Researcher: The target is a DUF2690 domain-containing protein from Actinoplanes, possibly just one domain of it.

Target sequence: MTWFARAATALLTLVATATVLTPGGATAAAPGGRTFLKATTIRSDDGKVLPATIYRLPNGYTETVVEPAAFQKALAAAAESSDPCGYVCDGKNPATYPVLGRDGHTYLCGSDAFSPRTLNGGYAVVELRYSPRCRTAWTRGCCYTVFSGFSYYSNGVQRDWVYAEARNSGKSVYTVMLNDAYLQYKACYDSQIGGTPEWACTGKY

Starting 80-residue minibinder: RLILKVKEDEDILLMRVNPRGEGDLEAYKEFMEIFLEYLKALSETDDEEERKRIRKEFVEKLRELMEKYYGDIGDDFFQN

Where does it sit?

Modeller: Its second strand pairs with the target strand running through Trp161, Tyr163 and Glu165, while its first helix covers those side chains. Target Asp160 and Arg167 flank this stretch. All structures and binding outcomes here are computed predictions, not experimental measurements.

Researcher: Tell me whether p.Leu13Ile in the binder affects binding.

Modeller: It seems to: predicted binding weakens. Ile13 keeps leucine's backbone hydrogen bonding and packing with target Glu165, but the pose shifts and binder Asp11 loses its backbone bond to target Arg167. Branching near the backbone may disturb the strand's seating.

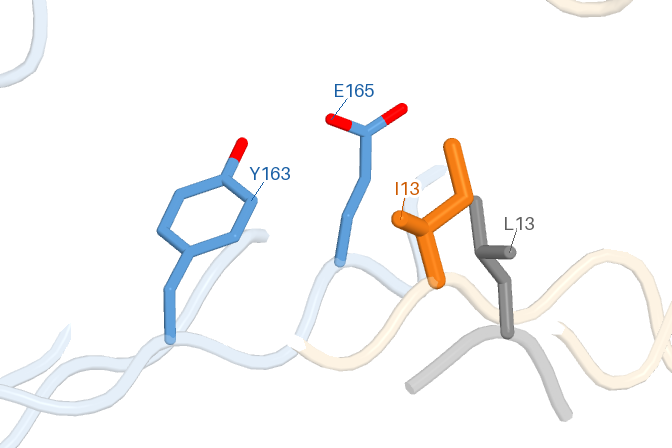
The p.Leu13Ile substitution beside target Tyr163 and Glu165, with the old side chain gray, the new one orange and target residues blue. These views use one predicted model apiece and draw its polar contacts as dashes; the text follows the consensus of the predictions, so the two can differ.

Researcher: How does p.Arg55Lys + p.Phe78Pro affect the thermodynamic favourability of binding?

Modeller: It is predicted to go down. Arg55, in the binder's second helix, forms a salt bridge with target Glu165 and lies against target Arg167; lysine only grazes Glu165. The pose moves and binder Asp11 loses its backbone bond. Loop position 78 makes no lasting contact either way, so I suspect the lysine, though it isn't isolated.

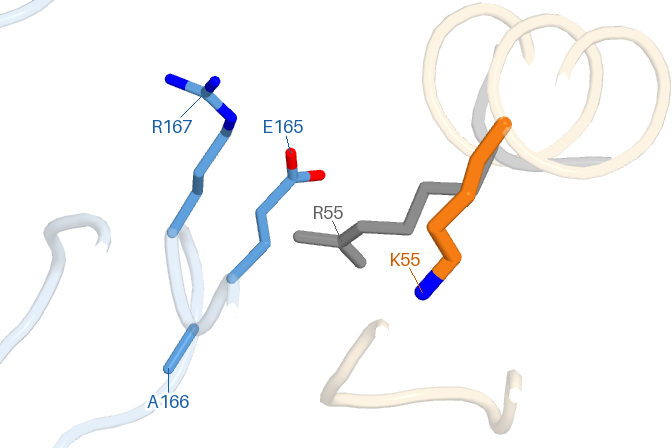
The p.Arg55Lys substitution near target Glu165, Ala166 and Arg167.

Researcher: Which binds more tightly, p.Asp11Tyr + p.Phe31Lys + p.Ser43Trp or the incumbent?

Modeller: The incumbent, by a large predicted margin; the variant cannot be placed reliably. It replaces a loop aspartate that pairs with target Lys171, puts a charge where helix residue Phe31 covers target Trp161, and adds bulk beside target Gly194. Any of these could be responsible.

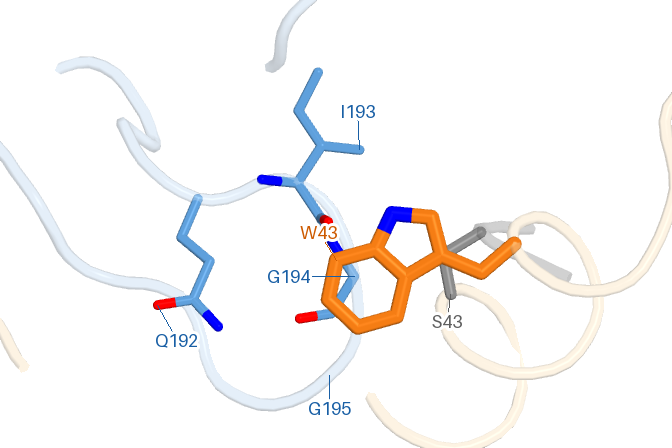
The p.Ser43Trp substitution, overlaid on the earlier pose, near target Ile193, Gly194 and Gly195.

Researcher: Does p.Leu2Met + p.Glu8Tyr + p.Arg63Lys affect binding?

Modeller: Predicted binding improves, and this design becomes the incumbent. Binder positions 2 and 63 make no stable target contact, and Tyr8, in the first strand, gives up glutamate's salt bridge to target Arg167. The pose shifts, however: binder Arg16 settles against target Asp160, and binder Asn18 bonds to the backbone of target Arg159. That may explain the gain, but no single substitution can be credited.

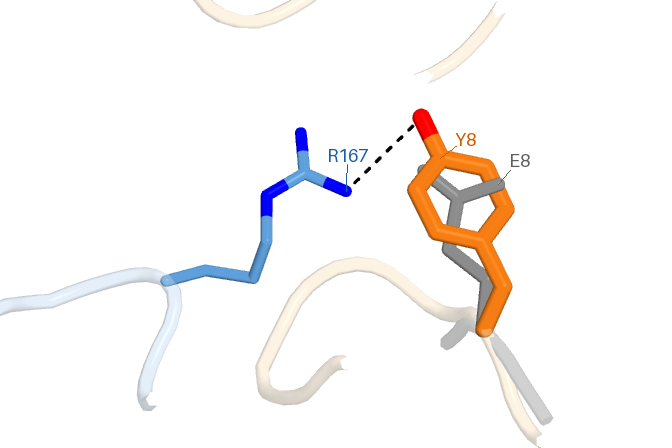
The p.Glu8Tyr substitution near target Arg167.

Researcher: What does p.Asp11Trp do to the favourability of binding?

Modeller: It falls sharply in the prediction, leaving no dependable pose. The binder's Asp11 bonds to target Arg167 through its backbone, so I infer that a bulky ring disturbs the loop shape this requires.

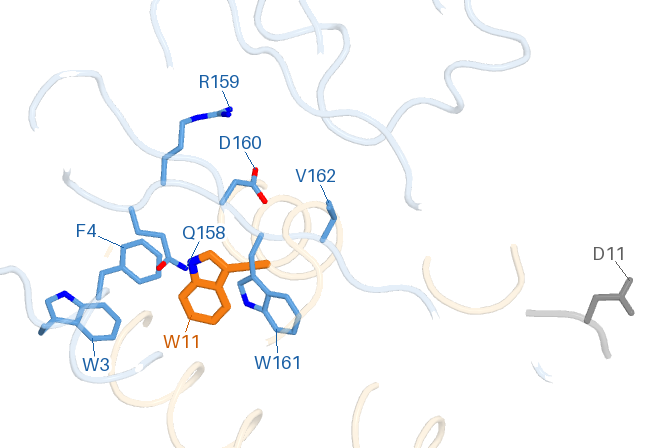
The p.Asp11Trp substitution, overlaid on the earlier pose, with target Trp3, Phe4 and Gln158 through Val162.

Researcher: Compare p.Glu10His + p.Asp11Asn + p.Arg16Asp with the incumbent.

Modeller: The incumbent is predicted to bind more tightly. In the shifted pose, the binder's His10 and Asn11 have no persistent target contact. Its strand residue Arg16 forms salt bridges with target Asp90 and Asp160, whereas Asp16 bonds to the backbone of target Gly91 and brings negative charge near Asp160. Both the loop changes and the charge reversal plausibly contribute.

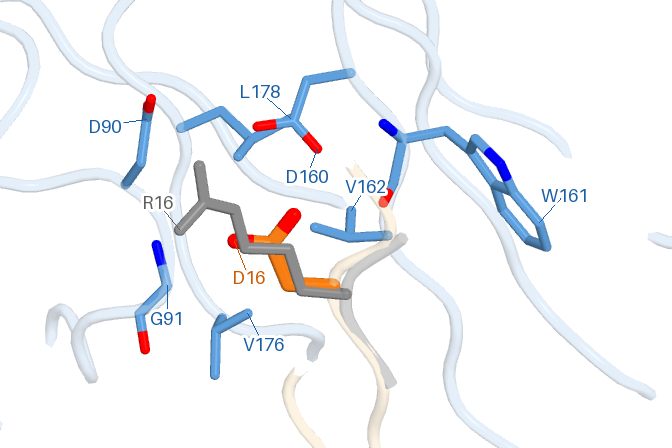
The p.Arg16Asp substitution among target Asp90, Gly91, Asp160 and Val162.

Researcher: Tell me whether p.Ile12Thr + p.Met15His affects binding.

Modeller: Predicted binding weakens greatly, with no trustworthy placement. On the binder's pairing strand, Ile12 rests against target Val173 and Met15 against target Tyr163. More polar side chains probably suit these hydrophobic contacts poorly, though their effects can't be separated.

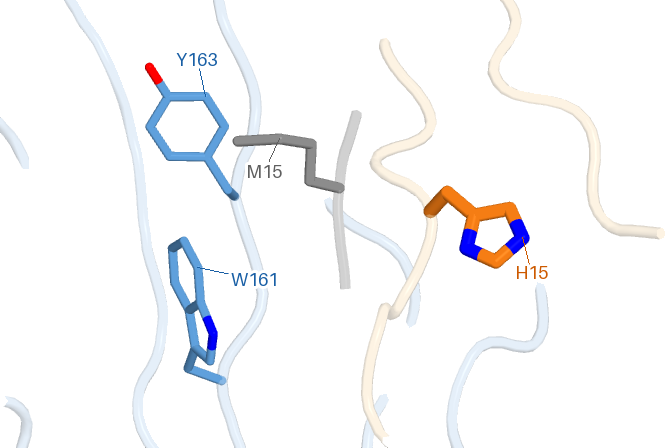
The p.Met15His substitution beside target Trp161 and Tyr163.

Researcher: How is favourability affected by p.Ile12Glu + p.Leu14Lys + p.Phe35Asp?

Modeller: It drops steeply, and the predicted arrangement is uncertain. The binder's Ile12 meets target Val173, its Leu14 meets Ala164, and its helix residue Phe35 covers Trp161 and Tyr163. Each becomes charged, and burying charge against nonpolar surfaces is likely costly.

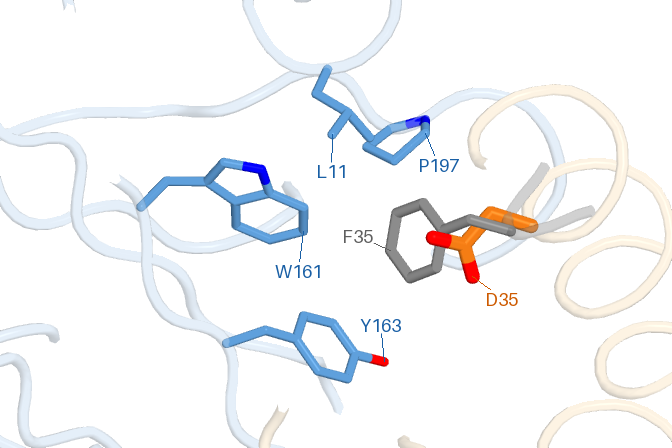
The p.Phe35Asp substitution, overlaid on the earlier pose, near target Trp161, Tyr163 and Pro197.

Researcher: Which holds the target more tightly, p.Asp11His or the incumbent?

Modeller: The incumbent does, in the prediction. His11 merely brushes target Glu165 through Arg167 and loses the backbone bond to Arg167. Every replacement so far loses that bond or a reliable pose, suggesting that aspartate helps shape this binder loop.

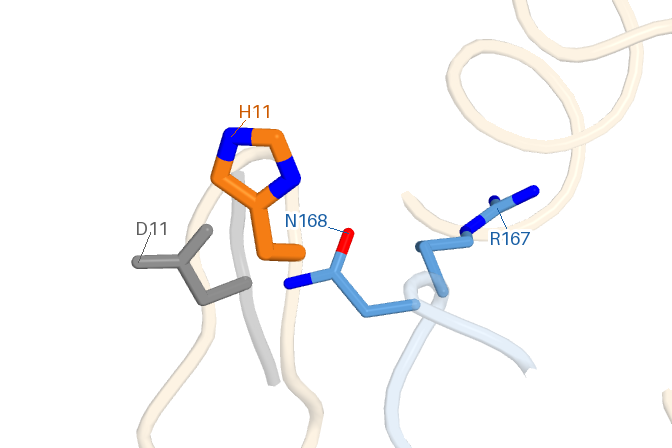
The p.Asp11His substitution near target Arg167 and Asn168.

Researcher: Does p.Tyr28Pro + p.Met32Thr + p.Phe35Ile change binding?

Modeller: It is predicted to weaken greatly, with no credible pose. All three lie in the binder's first helix, where Tyr28 hydrogen-bonds to target Trp161, Phe35 covers Trp161 and Tyr163, and Met32 has no regular contact. Losing aromatic rings could hurt, as could proline distorting the helix.

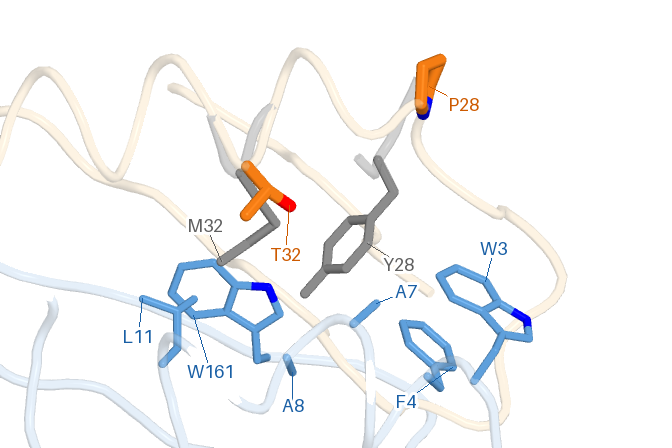
The p.Tyr28Pro + p.Met32Thr substitutions, overlaid on the earlier pose, near target Trp3, Phe4, Leu11 and Trp161.

Researcher: What happens to favourability with p.Leu25Ile + p.Ser43Leu?

Modeller: It looks unaffected in the prediction, so the incumbent stays. In the binder's first helix, Ile25 loses leucine's contact with target Trp3, and Leu43 only skims target Gly194, which serine sits against. Binder Arg16 gains contact with target Leu178. The lost contacts may be peripheral, or offset by that gain.

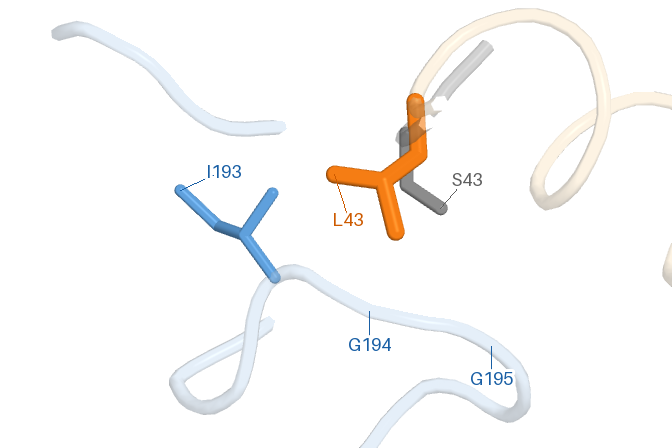
The p.Ser43Leu substitution beside target Ile193, Gly194 and Gly195.

Researcher: Compare p.Arg16Phe with the incumbent.

Modeller: The incumbent is predicted to bind far more tightly; the variant has no convincing placement. Phenylalanine cannot make arginine's salt bridges to target Asp90 and Asp160. Since the design containing Asp16 still finds a pose, the rigid nonpolar ring may be a problem beyond the lost charge.

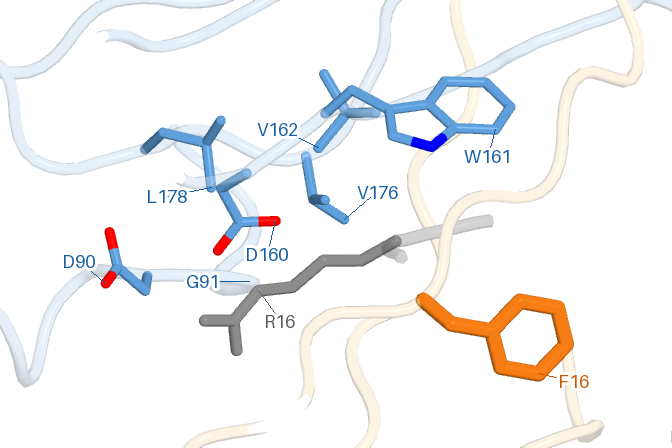
The p.Arg16Phe substitution, overlaid on the earlier pose, among target Asp90, Asp160 and Val162.

Researcher: Tell me whether p.Asn80Asp affects binding.

Modeller: It doesn't appear to in the prediction, and it isn't kept. The binder's last residue makes no sustained target contact in either form, so the added charge probably has nothing to act on.

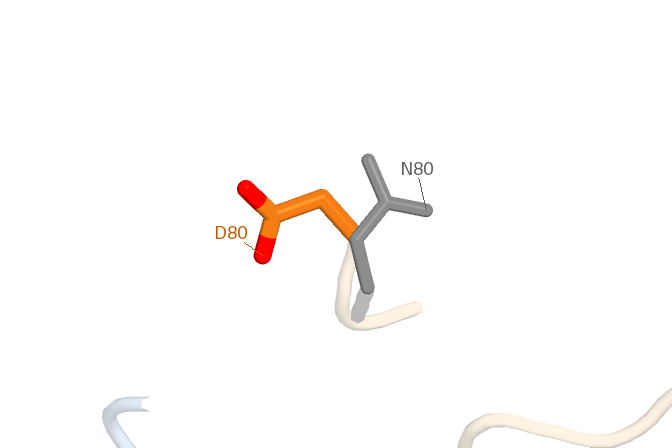
The p.Asn80Asp substitution, with no target residue close enough to draw.

Researcher: How does favourability respond to p.Leu13Ile + p.Phe35Asp + p.Ser43Lys?

Modeller: It is predicted to fall a long way, without a reliable pose. The binder's Leu13 lies against target Tyr163 and Glu165, its Phe35 against Trp161 and Tyr163, and its Ser43 against Gly194. Isoleucine at 13 already scores against a design on its own, and aspartate beside aromatic rings probably adds to the damage; lysine's share is unknown.

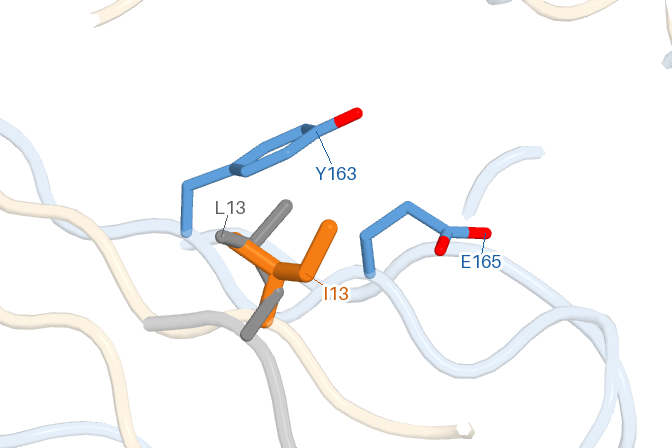
The p.Leu13Ile substitution beside target Tyr163 and Glu165.

Researcher: Which binds more tightly, p.Arg16Lys or the incumbent?

Modeller: Neither; their predicted binding is about equal, and arginine stays. Lysine keeps the salt bridge to target Asp160 and lies along Asp90, Gly91, Val162 and Leu178. The pose shifts, losing the Asp90 salt bridge and binder Asn18's bond to target Arg159. A long, positive side chain seems sufficient here.

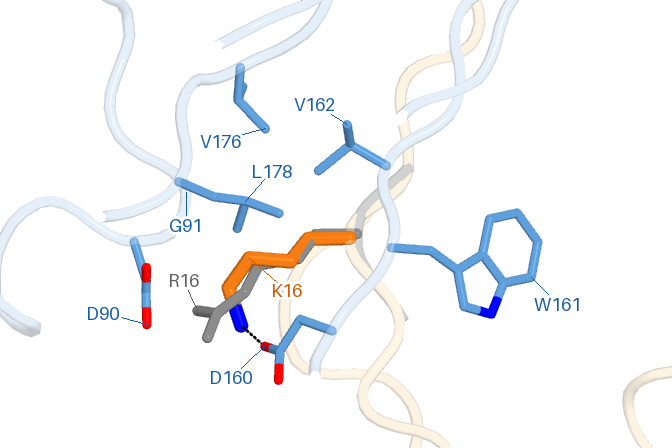
The p.Arg16Lys substitution among target Asp90, Asp160, Val162 and Leu178.

Researcher: Does p.Leu39Met affect binding?

Modeller: Predicted binding improves, making this the incumbent. Both side chains reach from the binder's first helix to target Pro197, while binder Tyr28 switches from hydrogen bonding to packing with target Trp161. Flexible methionine may let the helix settle better, but the contacts don't clearly explain the gain.

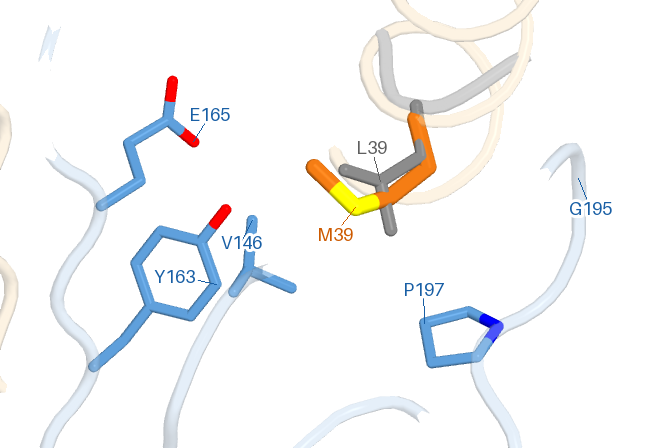
The p.Leu39Met substitution near target Val146, Tyr163, Gly195 and Pro197.

Researcher: How is favourability affected by p.Ile12Val + p.Gln79Met?

Modeller: It goes up in the prediction, and both substitutions carry forward. Val12 keeps the contact with target Val173, and Met79, in the binder's tail, reaches target Val176 where glutamine had no firm contact. Binder Asp9 also gains a backbone hydrogen bond to target Arg167. The added hydrophobic contact plausibly helps, but neither substitution is tested alone.

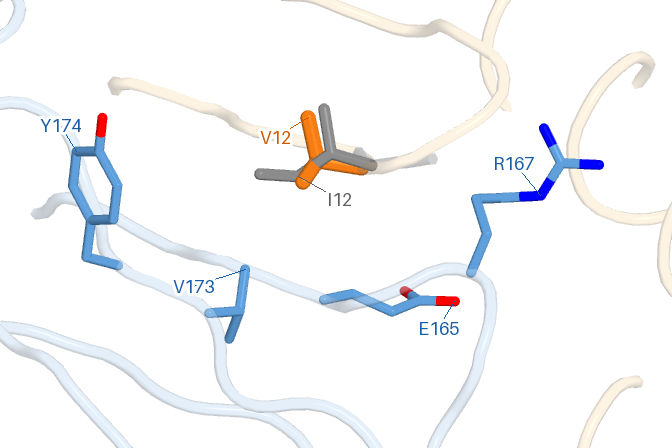
The p.Ile12Val substitution near target Glu165, Arg167, Val173 and Tyr174.

Researcher: Compare p.Leu14Ile with the incumbent.

Modeller: The incumbent is predicted to bind more tightly. Leu14 sits against target Ala164, which isoleucine hardly reaches. Binder Val12 also loses target Val173, and binder Asp9 loses its bond to Arg167. As at position 13, shape appears to matter as well as hydrophobicity.

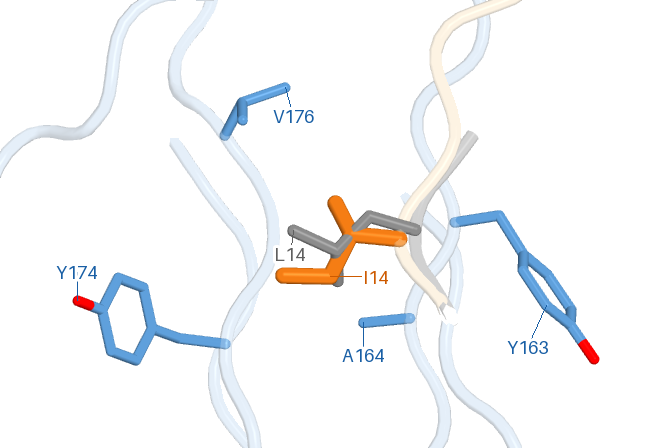
The p.Leu14Ile substitution near target Tyr163, Ala164, Tyr174 and Val176.

Researcher: Which design is best overall?

Modeller: The one carrying p.Leu2Met + p.Glu8Tyr + p.Ile12Val + p.Leu39Met + p.Arg63Lys + p.Gln79Met. It is predicted to bind far better than the start, with a confidently modelled interface in which Tyr8 now rests against target Arg167.

Final sequence: RMILKVKYDEDVLLMRVNPRGEGDLEAYKEFMEIFLEYMKALSETDDEEERKRIRKEFVEKLKELMEKYYGDIGDDFFMN

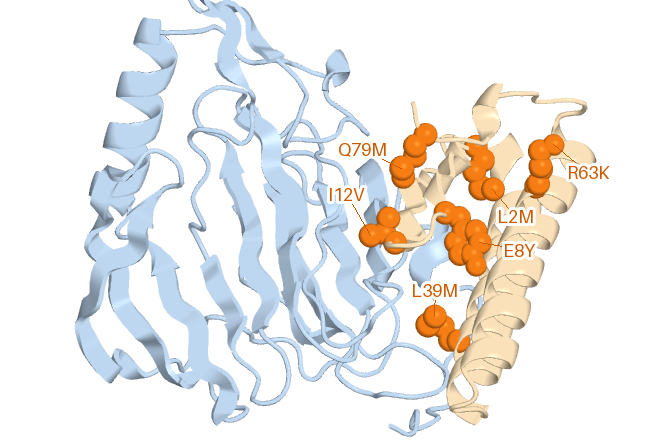
The final complex, with the target pale blue, the binder pale orange and side chains that differ from the start as orange spheres.

Researcher: So what does this target want from a binder?

Modeller: The predictions favour an extended strand, with binder positions 11, 13, 15 and 17 bonding backbone to backbone with target Arg167, Glu165, Tyr163 and Trp161. On the binder, they favour aspartate at 11, leucine at 13 and 14, nonpolar residues at 12 and 15, and arginine or lysine at 16, facing target Asp90 and Asp160.

In the helices, the preferred designs keep aromatic residues at 28, 31 and 35 around target Trp161, methionine at 39 against Pro197, and arginine at 55 beside Glu165. Methionine at 79 may add useful contact with target Val176.

The predictions argue against rings at 11 or 16 and isoleucine at 13 or 14. From combined substitutions, and so less certainly, they also discourage polar or charged residues at the hydrophobic contacts and proline in the first helix.